# Mutating an antibody Fv against a DUF4357 domain

A valine on a loop of the target, a DUF4357 domain-containing protein from Bacilli, sat at the heart of this binding site, cupped by the heavy chain of an antibody Fv. All structures and outcomes here were computed with a prediction model, not measured, and real binding may differ.

Target sequence: MGTLGHKVFENLTEVKTQIEKPETSYNEDKLLLYLKRKSRKSGITIEATCKQTNEGFVVLKGSHIETIDSESIPSGIKDIRKKSQVDVNGILQEDVLFRSPSYAAAFVVGGHANGLTEWKAENGKTLKEIEHIHESTE

Starting design: VH: EVQLVESGAEVVKPGASVKMSCKASGYTSAGSVMHWIKQTPGQGLEWIGAINFSRDMTSYTQKFKVKATLTSDKSSSTAYMQLSSLTSEDSAVYFCARTSRNHYGAVAYWGQGTSVTVSS VL: DIVMTQSPASLTVSLGQRATISCRASKSLSLLPFNFLHWYQQRPGQPPKLLIYLASNLQSGVPARFNGSGSGTDFTLNIHPVEEEDAATYYCQHSVSSVSTFGSGTKLEIK

Structure prediction before any mutation:
């Protein structure tokens, strides 16, 4: 698993995420999350992989990035999608870091997305389910 | 039933340009990627480039960056390839080919080919 | 550009037996979760036909006797049992990057 070569996109207008506990990621580069979603607009099934790290959510190169932006896409995500290294086939060519799972999901699907439900571990648990287990052990 | 209809055979002189077309019929190919592939007898398949209608993106093999220009007309579902400064080495059959959903650059639908003959 | 090396260049197989065709890439074609390697069949006088996409996925309408496998830089197309209609030239193609490349081809003859 060598050095992770990705660009950091810091264009975050922080959505007010009320009363969240500090992130407690104890193990960097340990959680792979998968998104698989059928696009209603293109009919394409979008498949992407991200890695949860202490710095946020890294959408990995090789992920399929939806080509069609929704009309309601957040402008910050639209700009990042425009600047990203996505090839002619919609395949991401460089890793991209996001500070929220919802922004990572929105980047992939080209519209609003709830990252807590869209990103799932290999065993099928959503990110929301994983975070609730961690929170409940406090 | 998806069909890609390519323009007819071309016989042209060295130094000229040719512009061929590839039109999708049977269903919409919105958001599709069109590839162009050259085949000469005994040479196999040679990838030229691709155009993504939805992203206004093109990609070319280095060999073809000057030789070929890919354009499209999304309203008519037609892709075009122009070959410039033709030589006898450009005599070949040229295929257009379209990706399908979830195939990530694999080309599922092929035209019948446009034959280009460059003769003096 | 990624160099795609196919072997053998040609091969003759008896009806009902197994044909094995290899494709090797100069760089890895694997980016999670996919292997960006595809296989095509071209019969004389016809355009190519997609057989296998993403290394191992059978294209709709392709018989199950075609099987793709491999990862990284090494990929294999197996045809078993070989039938008369399988006489054709077979090509691998990668799409791991914005510039794609085809292999040089493998001609399969049926004895």
């Amino acid at each position: 698993m060598g050095t992770l070569g990705h660009k950091v996109f810091e264009n975050l207008t922080e959505v007010k995420t009320q009363i969240e506990k500090p992130e407690t990621s104890y193990n960097e580069d340990k959680l792979l999350l998968y998104l698989k979603r059928k696009s209603r607009k293109s009919g394409i099934t979008i498949e992407a992989t991200c890695k949860q790290t202490n710095e946020g959510f890294v959408v990995l190169k090789g992920s399929h990035i939806e080509t069609i932006d929704s009309e309601s896409i957040p402008s910050g995500i639209k700009d990042i999608r425009k600047k990203s290294q996505v090839d002619v086939n919609g395949i991401l060519q460089e890793d991209v870091l996001f500070r929220s799972p919802s922004y990572a999901a929105a980047f992939v699907v080209g519209g609003h997305a709830n990252g807590l439900t869209e990103w799932k571990a290999e065993n099928g648990k959503t990110l929301k389910e994983i975070e609730h287990i961690h929170e409940s052990t406090e | 039933e998806v069909q890609l209809v390519e323009s007819g055979a071309e016989v042209v002189k060295p130094g000229a340009s040719v512009k061929m077309s590839c039109k999708a019929s049977g269903y919409t190919s919105a958001g599709s990627v069109m590839h162009w592939i050259k085949q000469t007898p005994g040479q196999g398949l040679e990838w030229i480039g691709a155009i993504n209608f939805s992203r206004d993106m093109t990609s070319y093999t280095q060999k073809f960056k000057v030789k070929a220009t890919l354009t499209s007309d999304k309203s008519s579902s037609t892709a075009y390839m122009q070959l410039s400064s033709l030589t006898s080495e450009d005599s070949a059959v040229y295929f257009c080919a379209r990706t399908s959903r979830n195939h990530y650059g694999a080309v599922a639908y092929w035209g019948q080919g446009t034959s280009v003959t460059v003769s003096s | 550009d990624i160099v795609m090396t196919q072997s053998p260049a040609s091969l003759t197989v008896s009806l009902g037996q197994r044909a094995t065709i290899s494709c090797r890439a100069s760089k890895s074609l694997s980016l999670l979760p996919f292997n960006f390697l595809h296989w095509y069949q071209q019969r004389p006088g016809q355009p190519p036909k997609l057989l296998i996409y993403l290394a191992s996925n059978l294209q709709s309408g392709v018989p199950a006797r075609f099987n793709g496998s491999g990862s990284g830089t090494d990929f294999t197309l197996n045809i078993h049992p070989v039938e008369e209609e399988d006489a054709a030239t077979y090509y691998c193609q990668h799409s791991v990057s914005s510039v794609s490349t085809f292999g040089s081809g493998t001609k399969l003859e049926i004895k």

Numbering runs sequentially along each chain and follows no antibody scheme. The target valine, Val88, was surrounded by heavy Val33, Ala50, Asn52, Met57 and Ser59. CDR-H3 lay along the target strand containing Thr45, while CDR-L1 met target Glu47, Lys61, Gly62 and Ile91. Each design was compared with the reference, the best design up to that point.

## Heavy S32L and light P33L

Heavy Ser32 had no steady target contact, and light Pro33 only grazed target Thr49. The pair was predicted to be advantageous and became the reference.

Neither leucine made a firm contact, although light Leu33 brushed target Tyr34. Elsewhere, light Leu32 settled against target Leu60 and Lys61, and heavy Ser54 hydrogen-bonded to target Thr67, while CDR-H3 loosened around Thr45. The benefit may have come from loop repositioning, with neither mutation isolated.

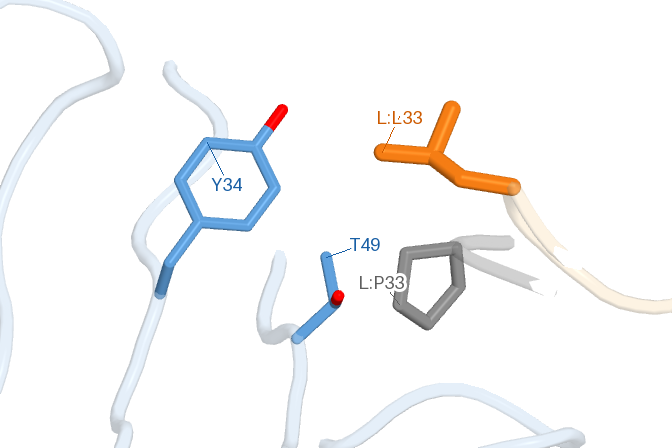
Light P33L near target Tyr34 and Thr49, with the old side chain gray, the new one orange and target residues blue. Only one of the repeated predictions is pictured each time, with dashes for its possible hydrogen bonds; the description keeps to bonds found in a majority of the models.

## Light L32D

Light Leu32 rested on target Thr49, Leu60, Lys61 and Gly62. Aspartate was predicted to be tolerated, leaving the reference unchanged.

Asp32 kept only Lys61 and approached the like charge of target Asp95. However, light Leu33 now covered Thr49 and light Phe36 covered Gly62, so neighbors may have compensated.

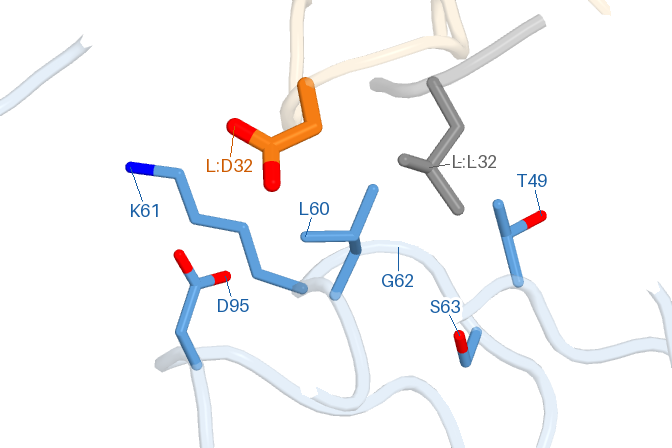
Light L32D with target Thr49, Leu60, Lys61, Gly62 and Asp95.

## Heavy S54Q and light V96H

Heavy Ser54 hydrogen-bonded to target Thr67 and touched Ile68; the backbone of light Val96 bonded to target Gln93. Together the mutations were predicted to be damaging and were dropped.

Both new residues merely skimmed those partners. Larger side chains probably suited these close approaches poorly, though either could have been responsible.

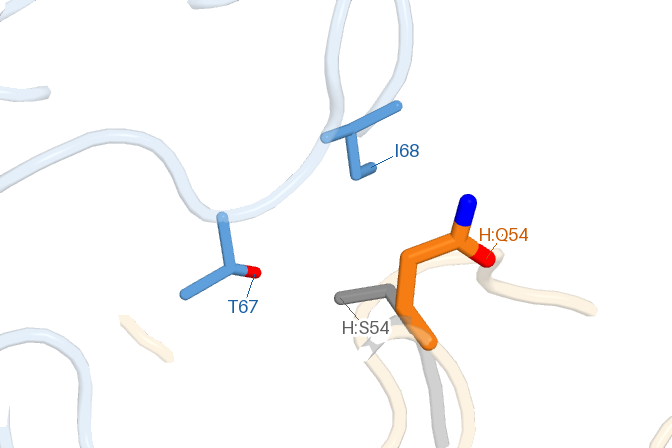
Heavy S54Q beside target Thr67 and Ile68.

## Heavy R101H

In the reference, heavy Arg101 made only glancing contact with target Ile44 and Thr45. The prediction was that histidine would be tolerated, and it was not adopted.

His101 lay against target Gly43 and Ile44 and hydrogen-bonded to the Gly43 backbone. The contacts do not explain why this closer fit brought no gain.

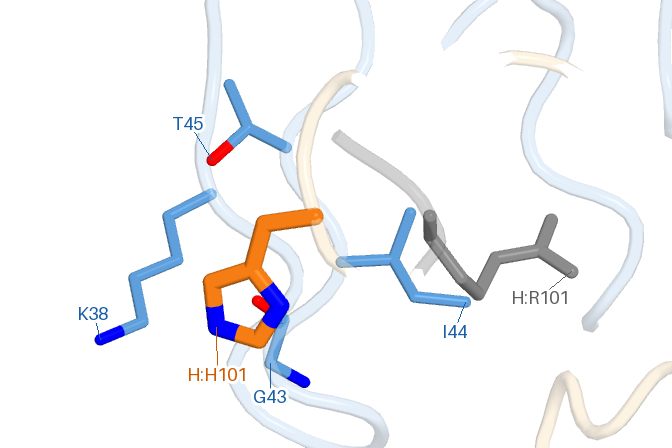
Heavy R101H near target Gly43, Ile44 and Thr45, with the old binder laid onto the new pose.

## Light L33K

Light Leu33 did little more than brush target Tyr34. Lysine here was predicted to be advantageous, giving a new reference.

Lys33 formed a salt bridge with target Glu47. Its long, positively charged side chain offered a pairing that neither proline nor leucine could, which likely explains the gain. Heavy Arg101 also bonded to the target Ser42 backbone, while heavy Ser54 traded a Thr67 hydrogen bond for packing.

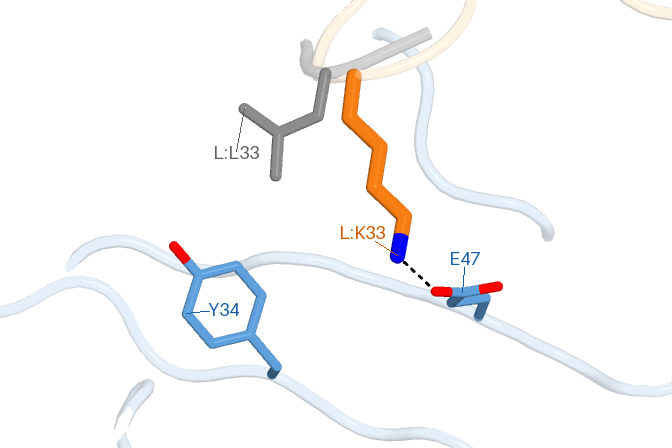
Light L33K with target Tyr34 and Glu47.

## Heavy G105M and light L31I

Heavy Gly105 just reached target Asn89, and light Leu31 lay on target Lys61 and Gly62. This design was predicted to be damaging, so the reference stood.

Ile31 kept the same partners, and Met105 pressed against target Asn89 and Ile91. Yet heavy His35 lost its hydrogen bond to Asn89, and heavy Asn102 let go of target Thr45. The added bulk may have displaced CDR-H3, although the isoleucine could also have contributed.

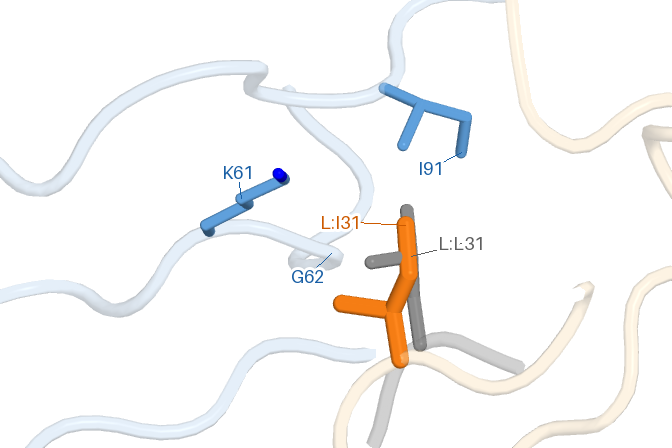
Light L31I with target Lys61, Gly62 and Ile91.

## Heavy S59E and heavy Y104F

Heavy Ser59 touched target Val88, and heavy Tyr104 leaned on target His64 and Ile91. Both changes together were predicted to be tolerated; neither was kept.

The replacements retained those contacts, though heavy Asn102 lost its bond to the target Thr45 backbone. The tyrosine hydroxyl therefore appeared dispensable.

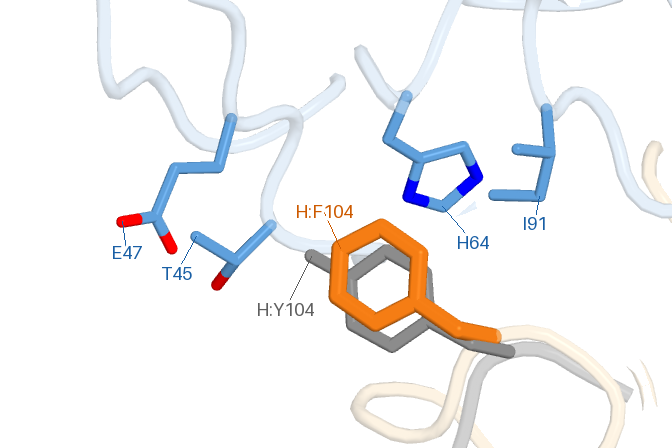
Heavy Y104F among target Thr45, Glu47, His64 and Ile91.

## Heavy R101L

Heavy Arg101 now covered target Gly43 and Ile44 and bonded to the Ser42 backbone, but sat near the like charge of Lys38. Leucine was predicted to be tolerated, and the reference retained arginine.

Leu101 preserved the packing while shedding both the hydrogen bond and the repulsion. Taken with histidine, this suggested a position with little preference for charge.

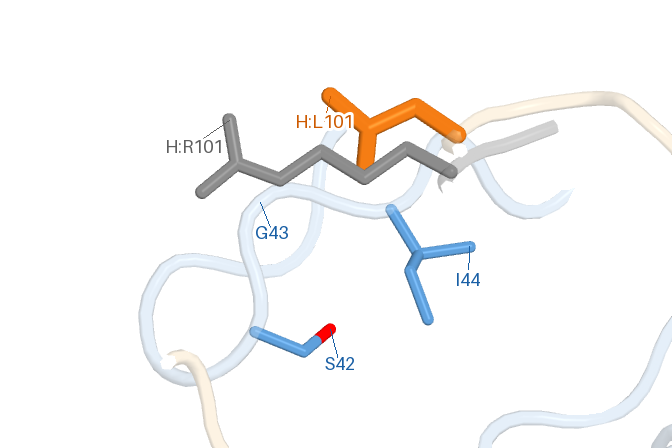
Heavy R101L beside target Ser42, Gly43 and Ile44.

## Heavy Y104R and light L32I

Heavy Tyr104 contacted target His64 and Ile91, while light Leu32 spanned target Thr49 and Leu60 through Gly62. Predicted to be tolerated, this combination did not replace the reference.

Arg104 gained a salt bridge to target Glu47 but left His64, Ile32 left Lys61, and heavy Asn102 lost packing on target Thr45. Gains and losses may have cancelled.

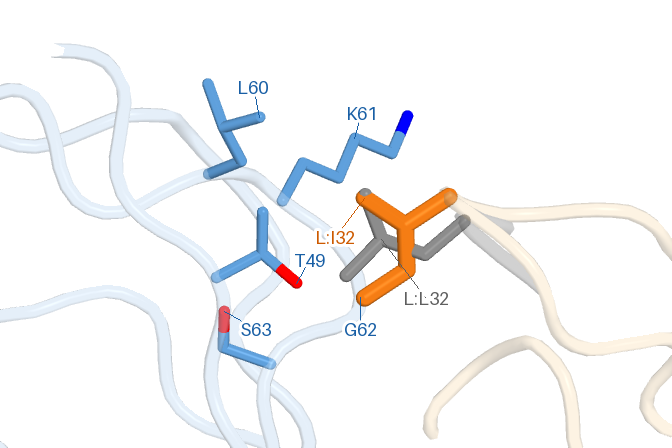
Light L32I with target Thr49, Leu60, Lys61 and Gly62.

## Heavy S29G and heavy V33L

Heavy Ser29 had no lasting target contact, whereas heavy Val33 sat against target Val88. The mutations were predicted to be severely damaging and were discarded.

Leu33 reached both Val88 and Asn89, but heavy Asn52 lost its packing on Val88, and CDR-H3 lost contacts with target Ser42 and Thr45. Leucine may have crowded the valine's cup; Gly29, still out of contact, may have made CDR-H1 too flexible.

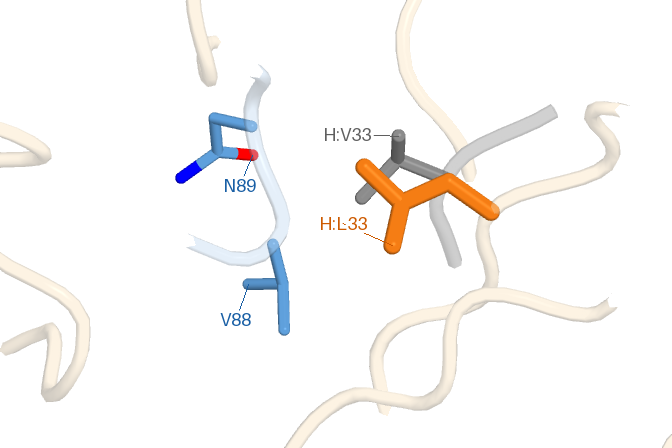
Heavy V33L against target Val88 and Asn89.

## Heavy M57Q and heavy Y104R

Heavy Met57 rested on target Asp87 and Val88, and heavy Tyr104 on target His64 and Ile91. This pairing was predicted to be advantageous, and both mutations entered the reference.

Gln57 stayed on Val88 and hydrogen-bonded to the target Val86 backbone. Arg104 bridged to target Glu47, this time keeping His64 as well as Ile91. These polar bonds plausibly outweighed packing lost by heavy Ser59 and Asn102. Because neither mutation was tested alone, the credit cannot be divided.

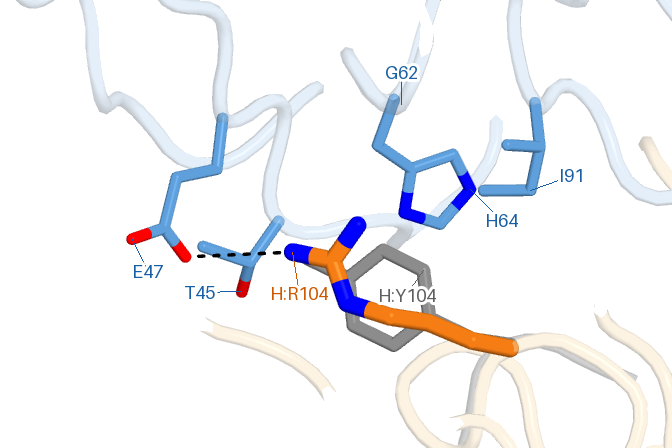
Heavy Y104R with target Glu47, His64 and Ile91.

## Heavy A30G and light L31F

Heavy Ala30 lightly touched target Lys41, Ser42 and Ile68; light Leu31 covered target Lys61 and Gly62. The change was predicted to be strongly damaging and was rejected.

Gly30 remained peripheral, and Phe31 kept its partners while adding target Ile91. The contacts do not account for so large a decline, though loop flexibility or strain from the ring might.

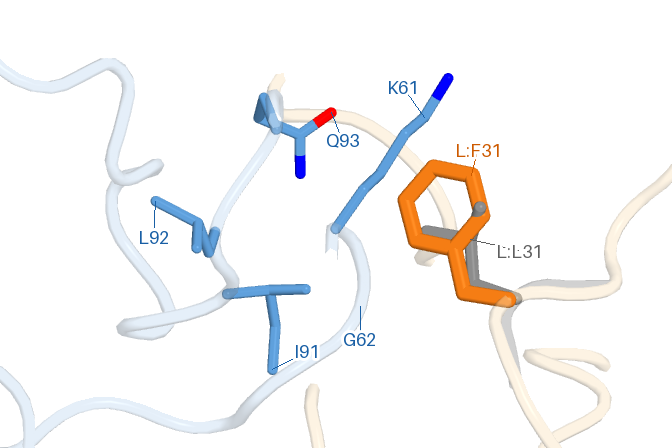
Light L31F near target Lys61, Gly62 and Ile91.

## Light S97F

Light Ser97 sat at the fringe of target Asp87 and Gln93. Phenylalanine was predicted to be damaging, so serine stayed.

The ring found no firm contact, and neighboring light Val96 lost its backbone bond to Gln93. A bulky residue probably fitted this part of CDR-L3 poorly.

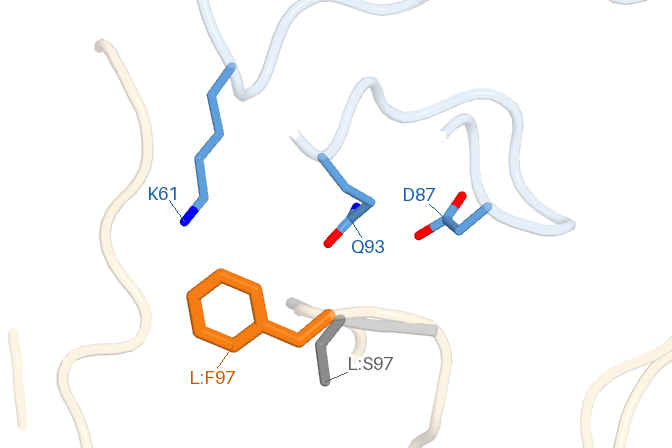
Light S97F near target Lys61, Asp87 and Gln93.

## Heavy R55Y and light S97H

Heavy Arg55 lay on target Thr67 and bonded to the Arg81 backbone, while light Ser97 skimmed target Asp87 and Gln93. These mutations were predicted to be damaging and were not carried forward.

Tyr55 kept Thr67 but lost the hydrogen bond, and His97 gained nothing. Either that loss or another ring at light 97 could have been the cause.

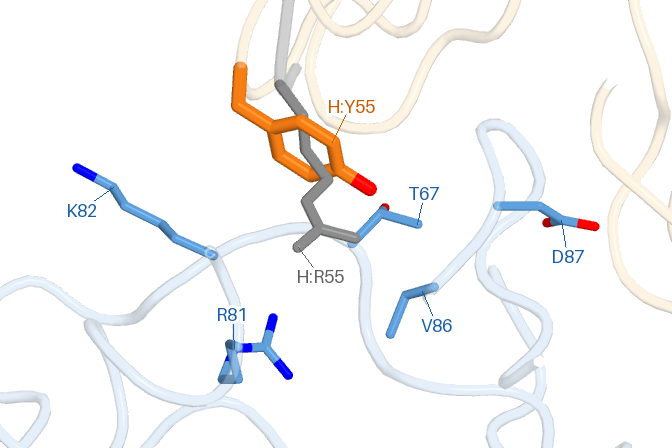
Heavy R55Y with target Thr67, Arg81 and Val86.

## The final design

The best design carried heavy S32L, M57Q and Y104R, plus light P33K by way of leucine. It was predicted to be far better than the start, with a confidently modelled interface.

Final design: VH: EVQLVESGAEVVKPGASVKMSCKASGYTSAGLVMHWIKQTPGQGLEWIGAINFSRDQTSYTQKFKVKATLTSDKSSSTAYMQLSSLTSEDSAVYFCARTSRNHRGAVAYWGQGTSVTVSS VL: DIVMTQSPASLTVSLGQRATISCRASKSLSLLKFNFLHWYQQRPGQPPKLLIYLASNLQSGVPARFNGSGSGTDFTLNIHPVEEEDAATYYCQHSVSSVSTFGSGTKLEIK

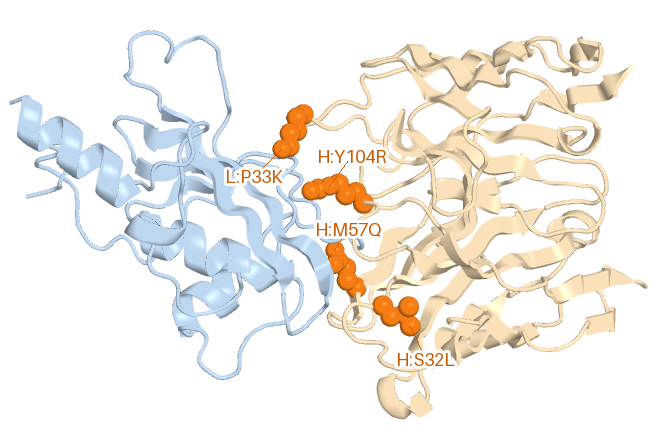
The final complex, with the target pale blue, the binder pale orange and side chains changed from the start as orange spheres.

## What this target wants

The predictions favored positive charge near target Glu47, most clearly lysine at light 33, joined by arginine at heavy 104, which also covered target His64 and Ile91. Around target Val88, they favored compact heavy Val33 with polar Asn52 and Gln57 bonding to the target backbone. Heavy His35, Arg55 and Asn102 and the light Val96 backbone supplied further hydrogen bonds, while light Leu31, Leu32, Phe34 and Phe36 provided hydrophobic packing. Heavy 101 and light 32 accepted varied side chains.

The predictions disfavored a bulky ring at light 97. Larger residues at heavy 33, 54 and 105 or light 96, replacements of light Leu31 or heavy Arg55, and new glycines in CDR-H1 also warrant caution, although each was tested only alongside another mutation.